# Designing a minibinder for a bacterial peptidase S24/S26 domain protein

The target is a Peptidase S24/S26A/S26B/S26C domain-containing protein from Bacteria, and the sequence shown may be one domain of it.

Target sequence: MRVNYSYFIKNIINNKDITVFSDENTTSMNPFIVGKVKLIVSNCRMSDLKIGDICVIIFDTGELVCHRIIFCSENQIVTKGDNGLHYDWATYKKDLVGKVKKIFYDSYYLDMENSRNCLLNIIMVVLSKLKITKKQYINLYQKIKNNIIFFLQKIITKLYKKSLIN

Starting minibinder, the first incumbent: MKNIEDKILEYIDKNINLVVVQVDKKKKEMYIYFIFGGIGEVKEKFKSEEDLEKKLDEIKELAKKYGIKNLIEAIDD

Computed backbone of the complex, before any changes:
């Protein structure tokens, strides 16, 4: 009989804020998230999510994904890594761990509920969508375009309001 | 923490995808779950908040040592 990891983990979390620690080898949210970070994740309803938010989802394998919402409705969301070329599969309530509220780096954190940061999230959605391709293999033109988009993502990332850690 | 490392080594060939640490501060107990093709569990006690923080740091270092990609902490005040 197969274990349902998402159901098991959601019961343990039980509406609490949680801390998620990520492996620095994951690059799916580059350049917005680079290296090792600490994520403060709040439980939320699907209706509390909006385009541009970053959320954490858990697959049936138990693997966590921290990606940006590019489409949302009352019943489902679609996410994408900022560095990815493809949309993720649709996510439903049972697979949603929560919304990323704060992202901690060594000396500062980003408050993802800050209004400037929320506006910048929308810009990042636009930039992220420009990377999408249907092709199995990336040609030179697409590579150059994606490098330009990556550079713009780096600029936008630097504009997020940083809060100091005491 | 030898119990936790022994448990990781027991499951190492099965590819541990996630470690979840559940902390009950009232009971001073913590539960460490290892997610692979099943679920492994280790129960530990702690004596103080300082001891808890030490044990949490040790678990993070073990996860790093064995290449476990993600760790969740759920702390019940």
């Amino acid at each position: 009989m197969r274990v349902n990891y998402s159901y098991f983990i959601k019961n343990i979390i039980n509406n609490k804020d949680i801390t998620v620690f990520s492996d620095e080898n994951t690059t799916s949210m580059n350049p917005f998230i680079v290296g090792k970070v600490k994520l403060i994740v709040s439980n939320c309803r699907m209706s509390d999510l909006k385009i541009g938010d970053i959320c954490v989802i858990i697959f049936d394998t138990g693997e966590l994904v921290c990606h940006r919402i590019i489409f949302c409705s009352e019943n489902q969301i679609v996410t994408k890594g900022d560095n990815g070329l493809h949309y993720d599969w649709a996510t439903y309530k049972k697979d949603l761990v929560g919304k990323v509220k704060k992202i901690f780096y060594d000396s500062y954190y980003l408050d993802m509920e800050n209004s400037r940061n929320c506006l910048l999230n929308i810009i990042m959605v636009v930039l992220s969508k420009l990377k999408i391709t249907k092709k199995q293999y990336i040609n030179l033109y697409q590579k150059i375009k994606n490098n330009i988009i990556f550079f713009l993502q780096k600029i936008i990332t630097k504009l997020y309001k940083k809060s100091l850690i005491n | 923490m030898k119990n936790i490392e022994d448990k990781i080594l027991e499951y190492i060939d099965k590819n541990i995808n996630l470690v979840v640490v559940q902390v009950d501060k009232k009971k001073k107990e913590m539960y460490i779950y290892f997610i692979f093709g099943g679920i492994g569990e280790v129960k530990e006690k702690f004596k103080s908040e300082e001891d808890l923080e030490k044990k949490l740091d040790e678990i993070k270092e073990l996860a790093k040592k064995y290449g476990i990609k993600n760790l969740i902490e759920a702390i019940d005040d």

Every structure and binding outcome here is computed by structure prediction; none has been measured in a lab.

## The loop, strand 1 and strand 4

Before I put histidine in place of Phe36 on the order sheet, tell me: does it hurt binding to the target?

No, it's essentially neutral by prediction, and the incumbent stays. Phe36 sits in a binder loop, where its backbone hydrogen-bonds to the target's Tyr5. His36 has no steady contact with the target. The neighboring Gly37 and Gly38 make backbone hydrogen bonds to the same Tyr5, which may be why losing this one costs so little.

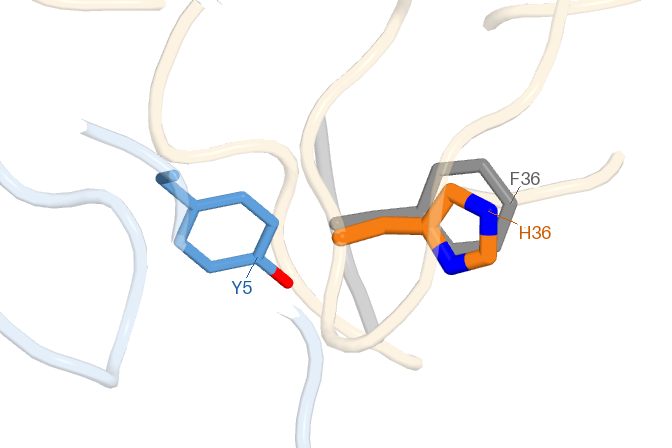
Close-up of histidine in place of Phe36, with the old side chain in gray, the new one in orange and the target's Tyr5 in blue. In every panel, a dashed line is a polar contact in that particular model; the text goes by what most predictions agree on, which may be fewer bonds.

Histidine in place of Leu18: good idea or bad idea for binding?

Bad idea; predicted binding drops by a large margin, and the incumbent stays. Leu18, on the binder's strand 1, rests against the target's Leu64, one greasy side chain on another. The variant gives no reliable pose, so its new contacts can't be read. A likely reason is polarity: histidine's ring is a poor partner for a leucine.

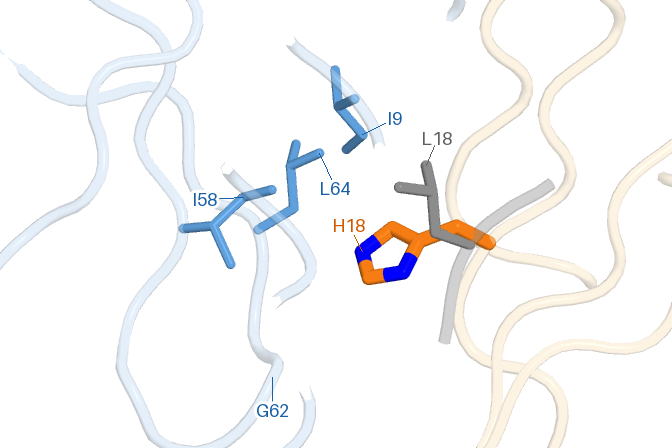
Close-up of histidine in place of Leu18, with the target's Ile9, Ile58, Gly62 and Leu64.

Is the variant with phenylalanine in place of Ile72 going to bind the target worse?

Yes, far worse by prediction, so the incumbent holds. Ile72 is on the binder's strand 4 and nestles against the target's Ile18 and Leu64. Phenylalanine is just as greasy, so lost polarity or charge is not the issue. It is bulkier, though, and may not fit where isoleucine does. With no trustworthy pose for the variant, that remains a guess.

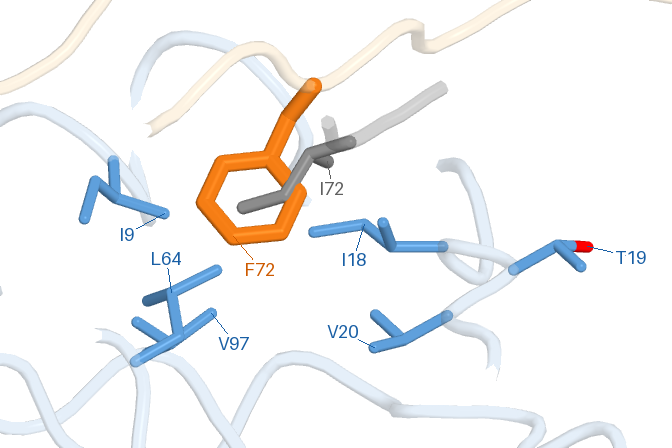
Close-up of phenylalanine in place of Ile72, with the target's Ile9, Ile18, Thr19, Val20, Leu64 and Val97.

Before I put a double variant on the order sheet, phenylalanine in place of Leu18 and isoleucine in place of Asn70, tell me: does it hurt binding to the target?

Yes, predicted binding suffers badly, and the incumbent is kept. In the incumbent, Leu18 on strand 1 and Asn70 on strand 4 both lie against the target's Leu64. The variant has no dependable pose. Both new side chains are greasy, so greasiness alone evidently isn't enough here; shape or size may matter too. The two mutations arrive together, so neither can be singled out.

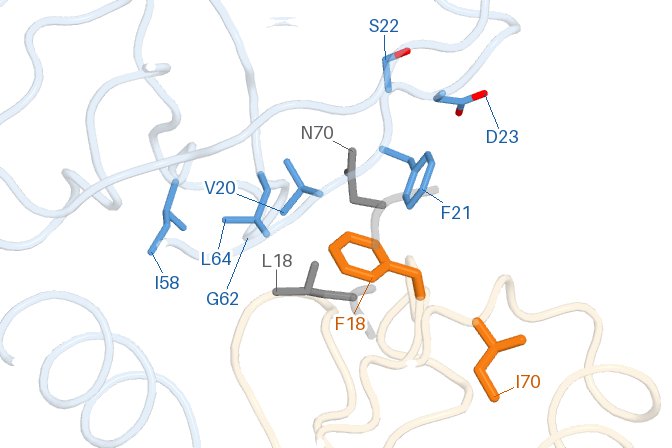
Close-up of phenylalanine in place of Leu18 and isoleucine in place of Asn70, with the target's Val20, Phe21, Ser22, Asp23, Ile58, Gly62 and Leu64.

Glycine in place of Glu73: good idea or bad idea for binding?

Bad idea; the predicted loss is large, and the incumbent remains. Glu73, on strand 4, pairs backbone to backbone with the target's Thr19, while its side chain lies along the target's Phe21. Glycine has no side chain to cover that ring, which probably contributes. The variant's own pose is too uncertain to show what happens to the pairing.

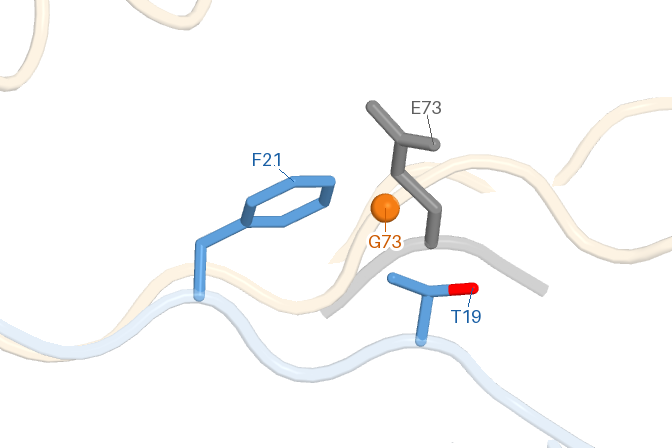
Close-up of glycine in place of Glu73, the variant laid onto the earlier design's pose, with the target's Thr19 and Phe21.

## The end of strand 4, and strand 3

Is the variant with valine in place of Ala74 going to bind the target worse?

No, better: predicted affinity rises, and this variant becomes the incumbent. Ala74 is near the end of strand 4 and only grazes the target's Ile18. Val74 settles against the target's Ile13. The gain comes even though the binder's Asp76 loses its contact with the target's Lys16. The simplest inference is that a somewhat larger greasy side chain suits this isoleucine-rich surface better than a small one.

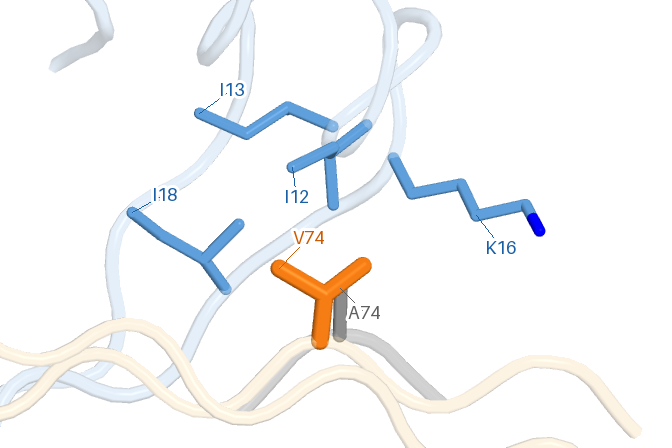
Close-up of valine in place of Ala74, with the target's Ile12, Ile13, Lys16 and Ile18.

Before I put alanine in place of Gly40 on the order sheet, tell me: does it hurt binding to the target?

No, the prediction is about level, and the incumbent carries on. Gly40 is on strand 3 and has no steady contact with the target; neither does Ala40. The one listed change is elsewhere, where Phe36 loses its backbone hydrogen bond to the target's Tyr5. That bond also disappears with His36, again at little predicted cost, so it seems dispensable.

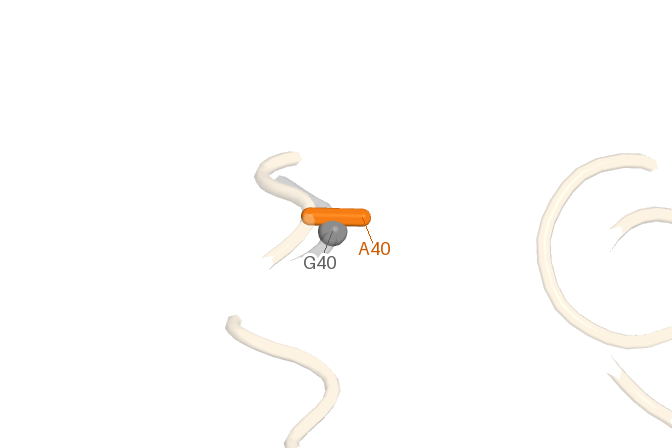
Close-up of alanine in place of Gly40, where no target residue is close enough to be drawn.

Tyrosine in place of Ile39 together with methionine in place of Ile72: good idea or bad idea for binding?

Bad idea; predicted binding drops, and the incumbent stays. On strand 3, Ile39 touches the target's Val3, Tyr5 and Phe8, whereas Tyr39 keeps only Phe8. On strand 4, Met72 reaches the target's Ile9 and Ile13 and keeps Ile18, but gives up Leu64. The binder's Ile35 also picks up Ile9. The lost contacts may outweigh the new ones, but the pair can't show which mutation does the damage.

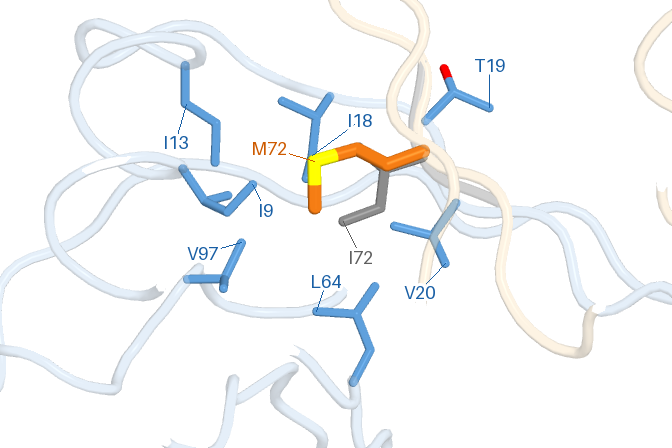
Close-up of methionine in place of Ile72, with the target's Ile9, Ile13, Ile18, Thr19, Val20, Leu64 and Val97.

Is the variant with glutamate in place of Val74 going to bind the target worse?

Yes, far worse by prediction, and the incumbent keeps its valine. Val74 lies against the target's Ile13, in greasy surroundings. Glutamate brings a negative charge that isoleucine cannot satisfy, which is the likely trouble. No clear pose emerges for the variant, so its contacts can't be checked.

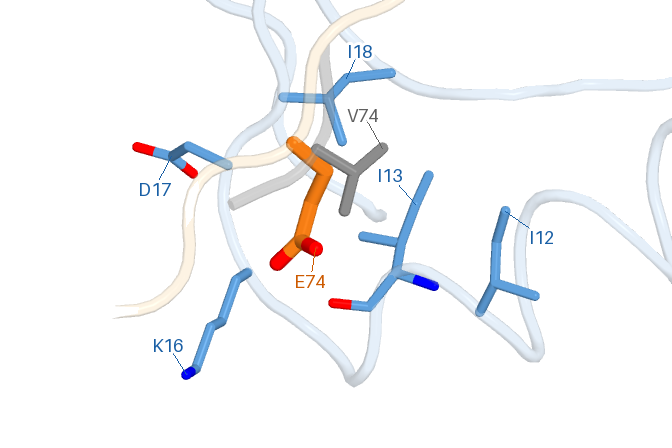
Close-up of glutamate in place of Val74, with the target's Ile12, Ile13, Lys16, Asp17 and Ile18.

## Helix 2 and the facing strands

Before I put leucine in place of Lys60 on the order sheet, tell me: does it hurt binding to the target?

No, it actually helps, according to the prediction, and this variant is the new incumbent. Lys60 is on the binder's helix 2, lying against the target's Phe21. Leu60 covers the same ring, and the binder's Leu56 now joins it there. An uncharged, greasy side chain is probably the more natural neighbor for an aromatic ring.

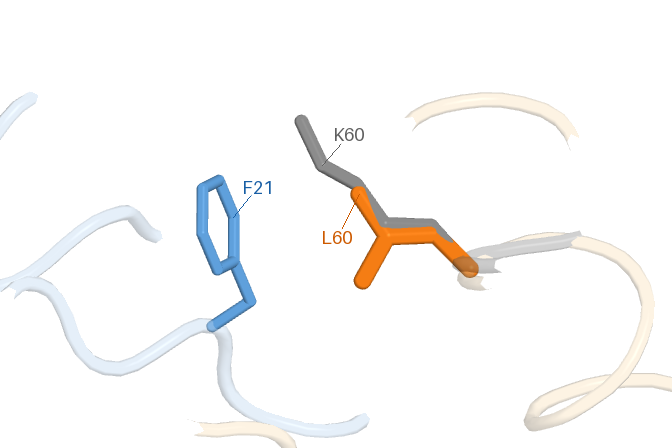
Close-up of leucine in place of Lys60, with the target's Phe21.

Valine in place of Tyr33 together with arginine in place of Ile39: good idea or bad idea for binding?

Bad idea; binding is predicted to be worse, and the incumbent stays. Tyr33, on strand 2, covers the target's Phe8 and Ile12, while the smaller Val33 just grazes Phe8. Arg39 keeps Phe8 but loses Tyr5. Elsewhere, Leu18 gains the target's Ile9 and Ile72 gains Ile13, while Val74 loses Ile12. Reduced cover over the target's aromatic residues is a plausible cause, with the blame unassigned between the two mutations.

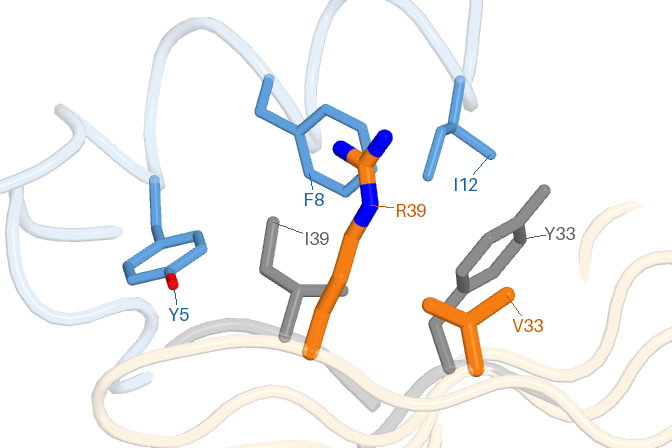
Close-up of arginine in place of Ile39 and valine in place of Tyr33, with the target's Tyr5, Phe8 and Ile12.

## Strands 4 and 1, side by side

Is the variant with arginine in place of Leu71 going to bind the target worse?

Yes, much worse in the model, so the incumbent is unchanged. Leu71, on strand 4, pairs backbone to backbone with the target's Phe21 and also covers its ring. Arg71 keeps the pairing but not the cover. Leu56 lets go of Phe21 as well, though Glu73 gains it. A charged side chain is likely a poor substitute for a greasy one here.

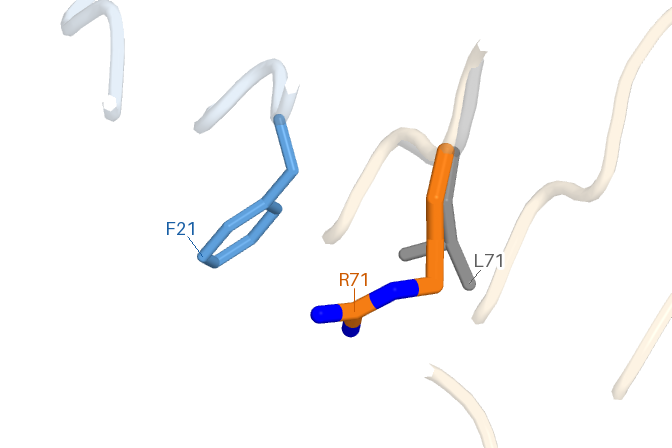
Close-up of arginine in place of Leu71, with the target's Phe21.

Before I put arginine in place of Leu18 on the order sheet, tell me: does it hurt binding to the target?

Yes, predicted binding falls sharply, and the incumbent stays. Leu18 still lies against the target's Leu64, and arginine offers that greasy partner a long, charged side chain instead. The result agrees with histidine's at this position: polar replacements seem unwelcome. Once more, the variant's pose is too uncertain to read.

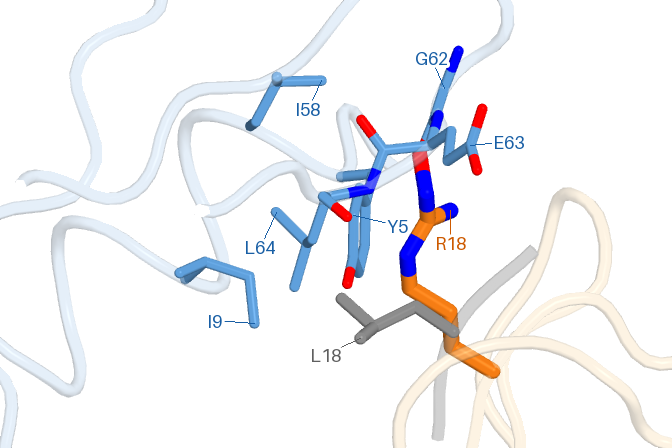
Close-up of arginine in place of Leu18, with the target's Tyr5, Ile9, Ile58, Gly62, Glu63 and Leu64.

Tyrosine in place of Leu71: good idea or bad idea for binding?

Bad idea; predicted binding drops, though less severely than with arginine, and the incumbent stays. Tyr71 keeps both the backbone pairing and the contact with the target's Phe21. Around it, Leu56 loses Phe21, Lys64 loses a salt bridge with the target's Glu24, and Val74 loses Ile12. Asn17 gains the target's Glu63, while Leu18 and Ile35 gain Ile9. The bulkier ring may be disturbing its neighbors.

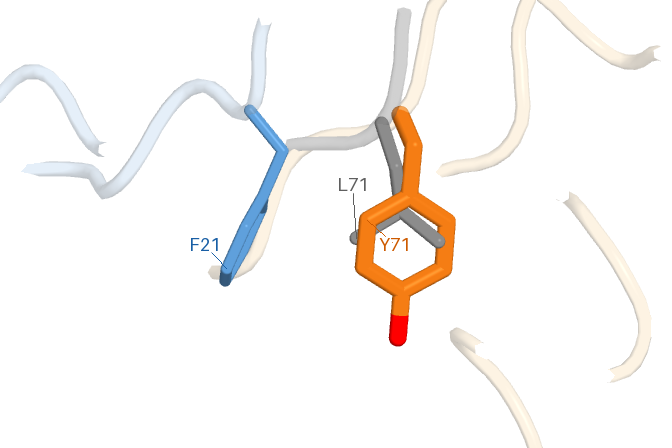
Close-up of tyrosine in place of Leu71, with the target's Phe21.

Is the variant with leucine in place of Val74 going to bind the target worse?

Yes, worse by prediction, and valine stays in the incumbent. Val74 now touches the target's Ile12, Ile13 and Ile18. Leu74 keeps all three and adds Lys16, while Ile35 loses the target's Phe8. The contacts at this position don't explain the drop; leucine may simply be a little too large.

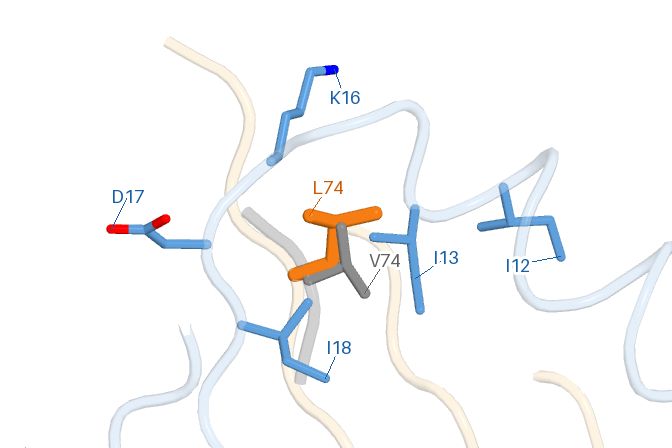
Close-up of leucine in place of Val74, with the target's Ile12, Ile13, Lys16, Asp17 and Ile18.

Before I put histidine in place of Asn17 on the order sheet, tell me: does it hurt binding to the target?

No, the predicted effect is close to nil, and the incumbent stays. Asn17 is on strand 1, and its side chain hydrogen-bonds to the backbone of the target's Thr61. His17 gives that up and rests against the target's Glu63 instead, while Ile35 loses Phe8. One polar contact appears to be traded for another of similar worth.

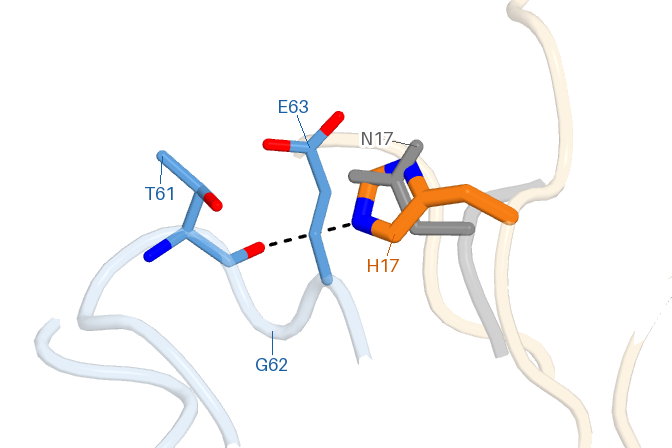
Close-up of histidine in place of Asn17, with the target's Thr61, Gly62 and Glu63.

Lysine in place of Asn17 together with histidine in place of Gln22: good idea or bad idea for binding?

Good idea; predicted affinity rises, and this variant becomes the incumbent. Lys17 loses the hydrogen bond and merely brushes the target's Thr61 and Gly62. His22, also on strand 1, still touches the target's Ile12, as Gln22 does. Elsewhere, Asn70 gains a hydrogen bond to the target's Ser22, Glu73 gains Phe21 and Lys64 gains Lys36. Against that, Ile35 loses Phe8, Leu56 loses Phe21 and Lys64 loses its salt bridge with Glu24. This mixed picture doesn't settle the cause, and the credit can't be divided.

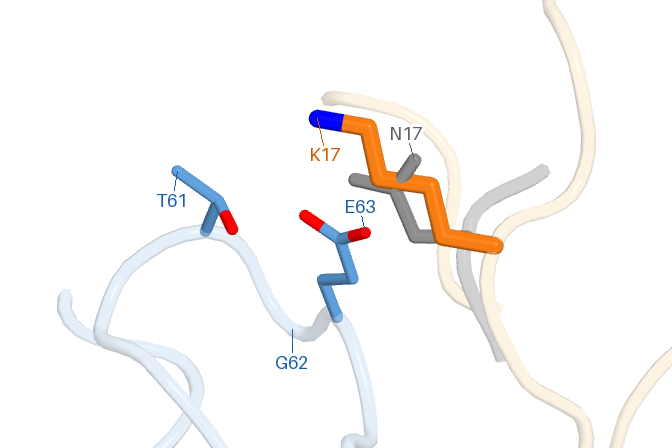
Close-up of lysine in place of Asn17, with the target's Thr61, Gly62 and Glu63.

Is the variant with serine in place of Asn70 going to bind the target worse?

Yes, far worse by prediction, and the incumbent stands. Asn70, on strand 4, hydrogen-bonds to the target's Ser22 and lies against Leu64. Serine is polar too, but shorter, and may not manage both jobs. The variant has no reliable pose to confirm it.

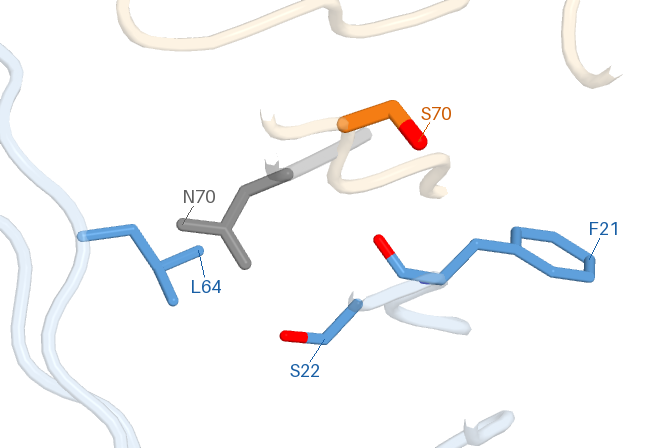
Close-up of serine in place of Asn70, the variant laid onto the earlier design's pose, with the target's Phe21, Ser22 and Leu64.

## What this target wants from a binder

The best design overall is the variant with Lys17 and His22, which also carries Val74 and Leu60. It is predicted to bind far better than the starting design.

Final sequence: MKNIEDKILEYIDKNIKLVVVHVDKKKKEMYIYFIFGGIGEVKEKFKSEEDLEKKLDEILELAKKYGIKNLIEVIDD

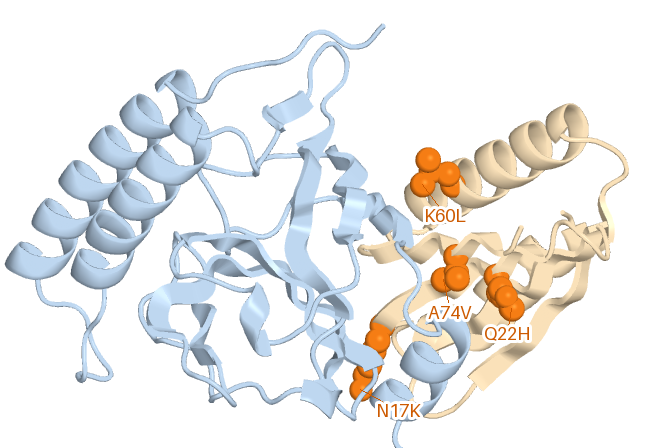
The whole final complex, with the target in pale blue, the binder in pale orange and the side chains that differ from the start as orange spheres.

Where do the predictions place the weight? Mostly on strand 4, with help from strand 1 and helix 2. Facing the target's Leu64 and its isoleucines, they favor leucine at 18, isoleucine at 72 and valine at 74. At 74, alanine, leucine and glutamate all fare worse than valine, so both size and greasiness seem to count. Around the target's Phe21, they favor leucine at 60 and 71.

Which polar residues earn their place? Asn70 does, since serine is predicted to be far worse, and so does Glu73, at least against glycine. Tyr33 and Ile39 look worth keeping over the target's Tyr5 and Phe8, but they are changed only in pairs, so that advice is tentative. The benefit of Lys17 with His22 is likewise known only for the two together.

Where is there freedom? Positions 36 and 40 tolerate the single changes tried, and histidine at 17 is neutral. The backbone hydrogen bonds from Gly37 and Gly38 to the target's Tyr5 persist in the final model, but neither glycine is tested.

What should a designer avoid? The predictions speak against charge at 18, 71 and 74, and against assuming that a bigger greasy side chain is a better one: phenylalanine at 72 and leucine at 74 both lose ground.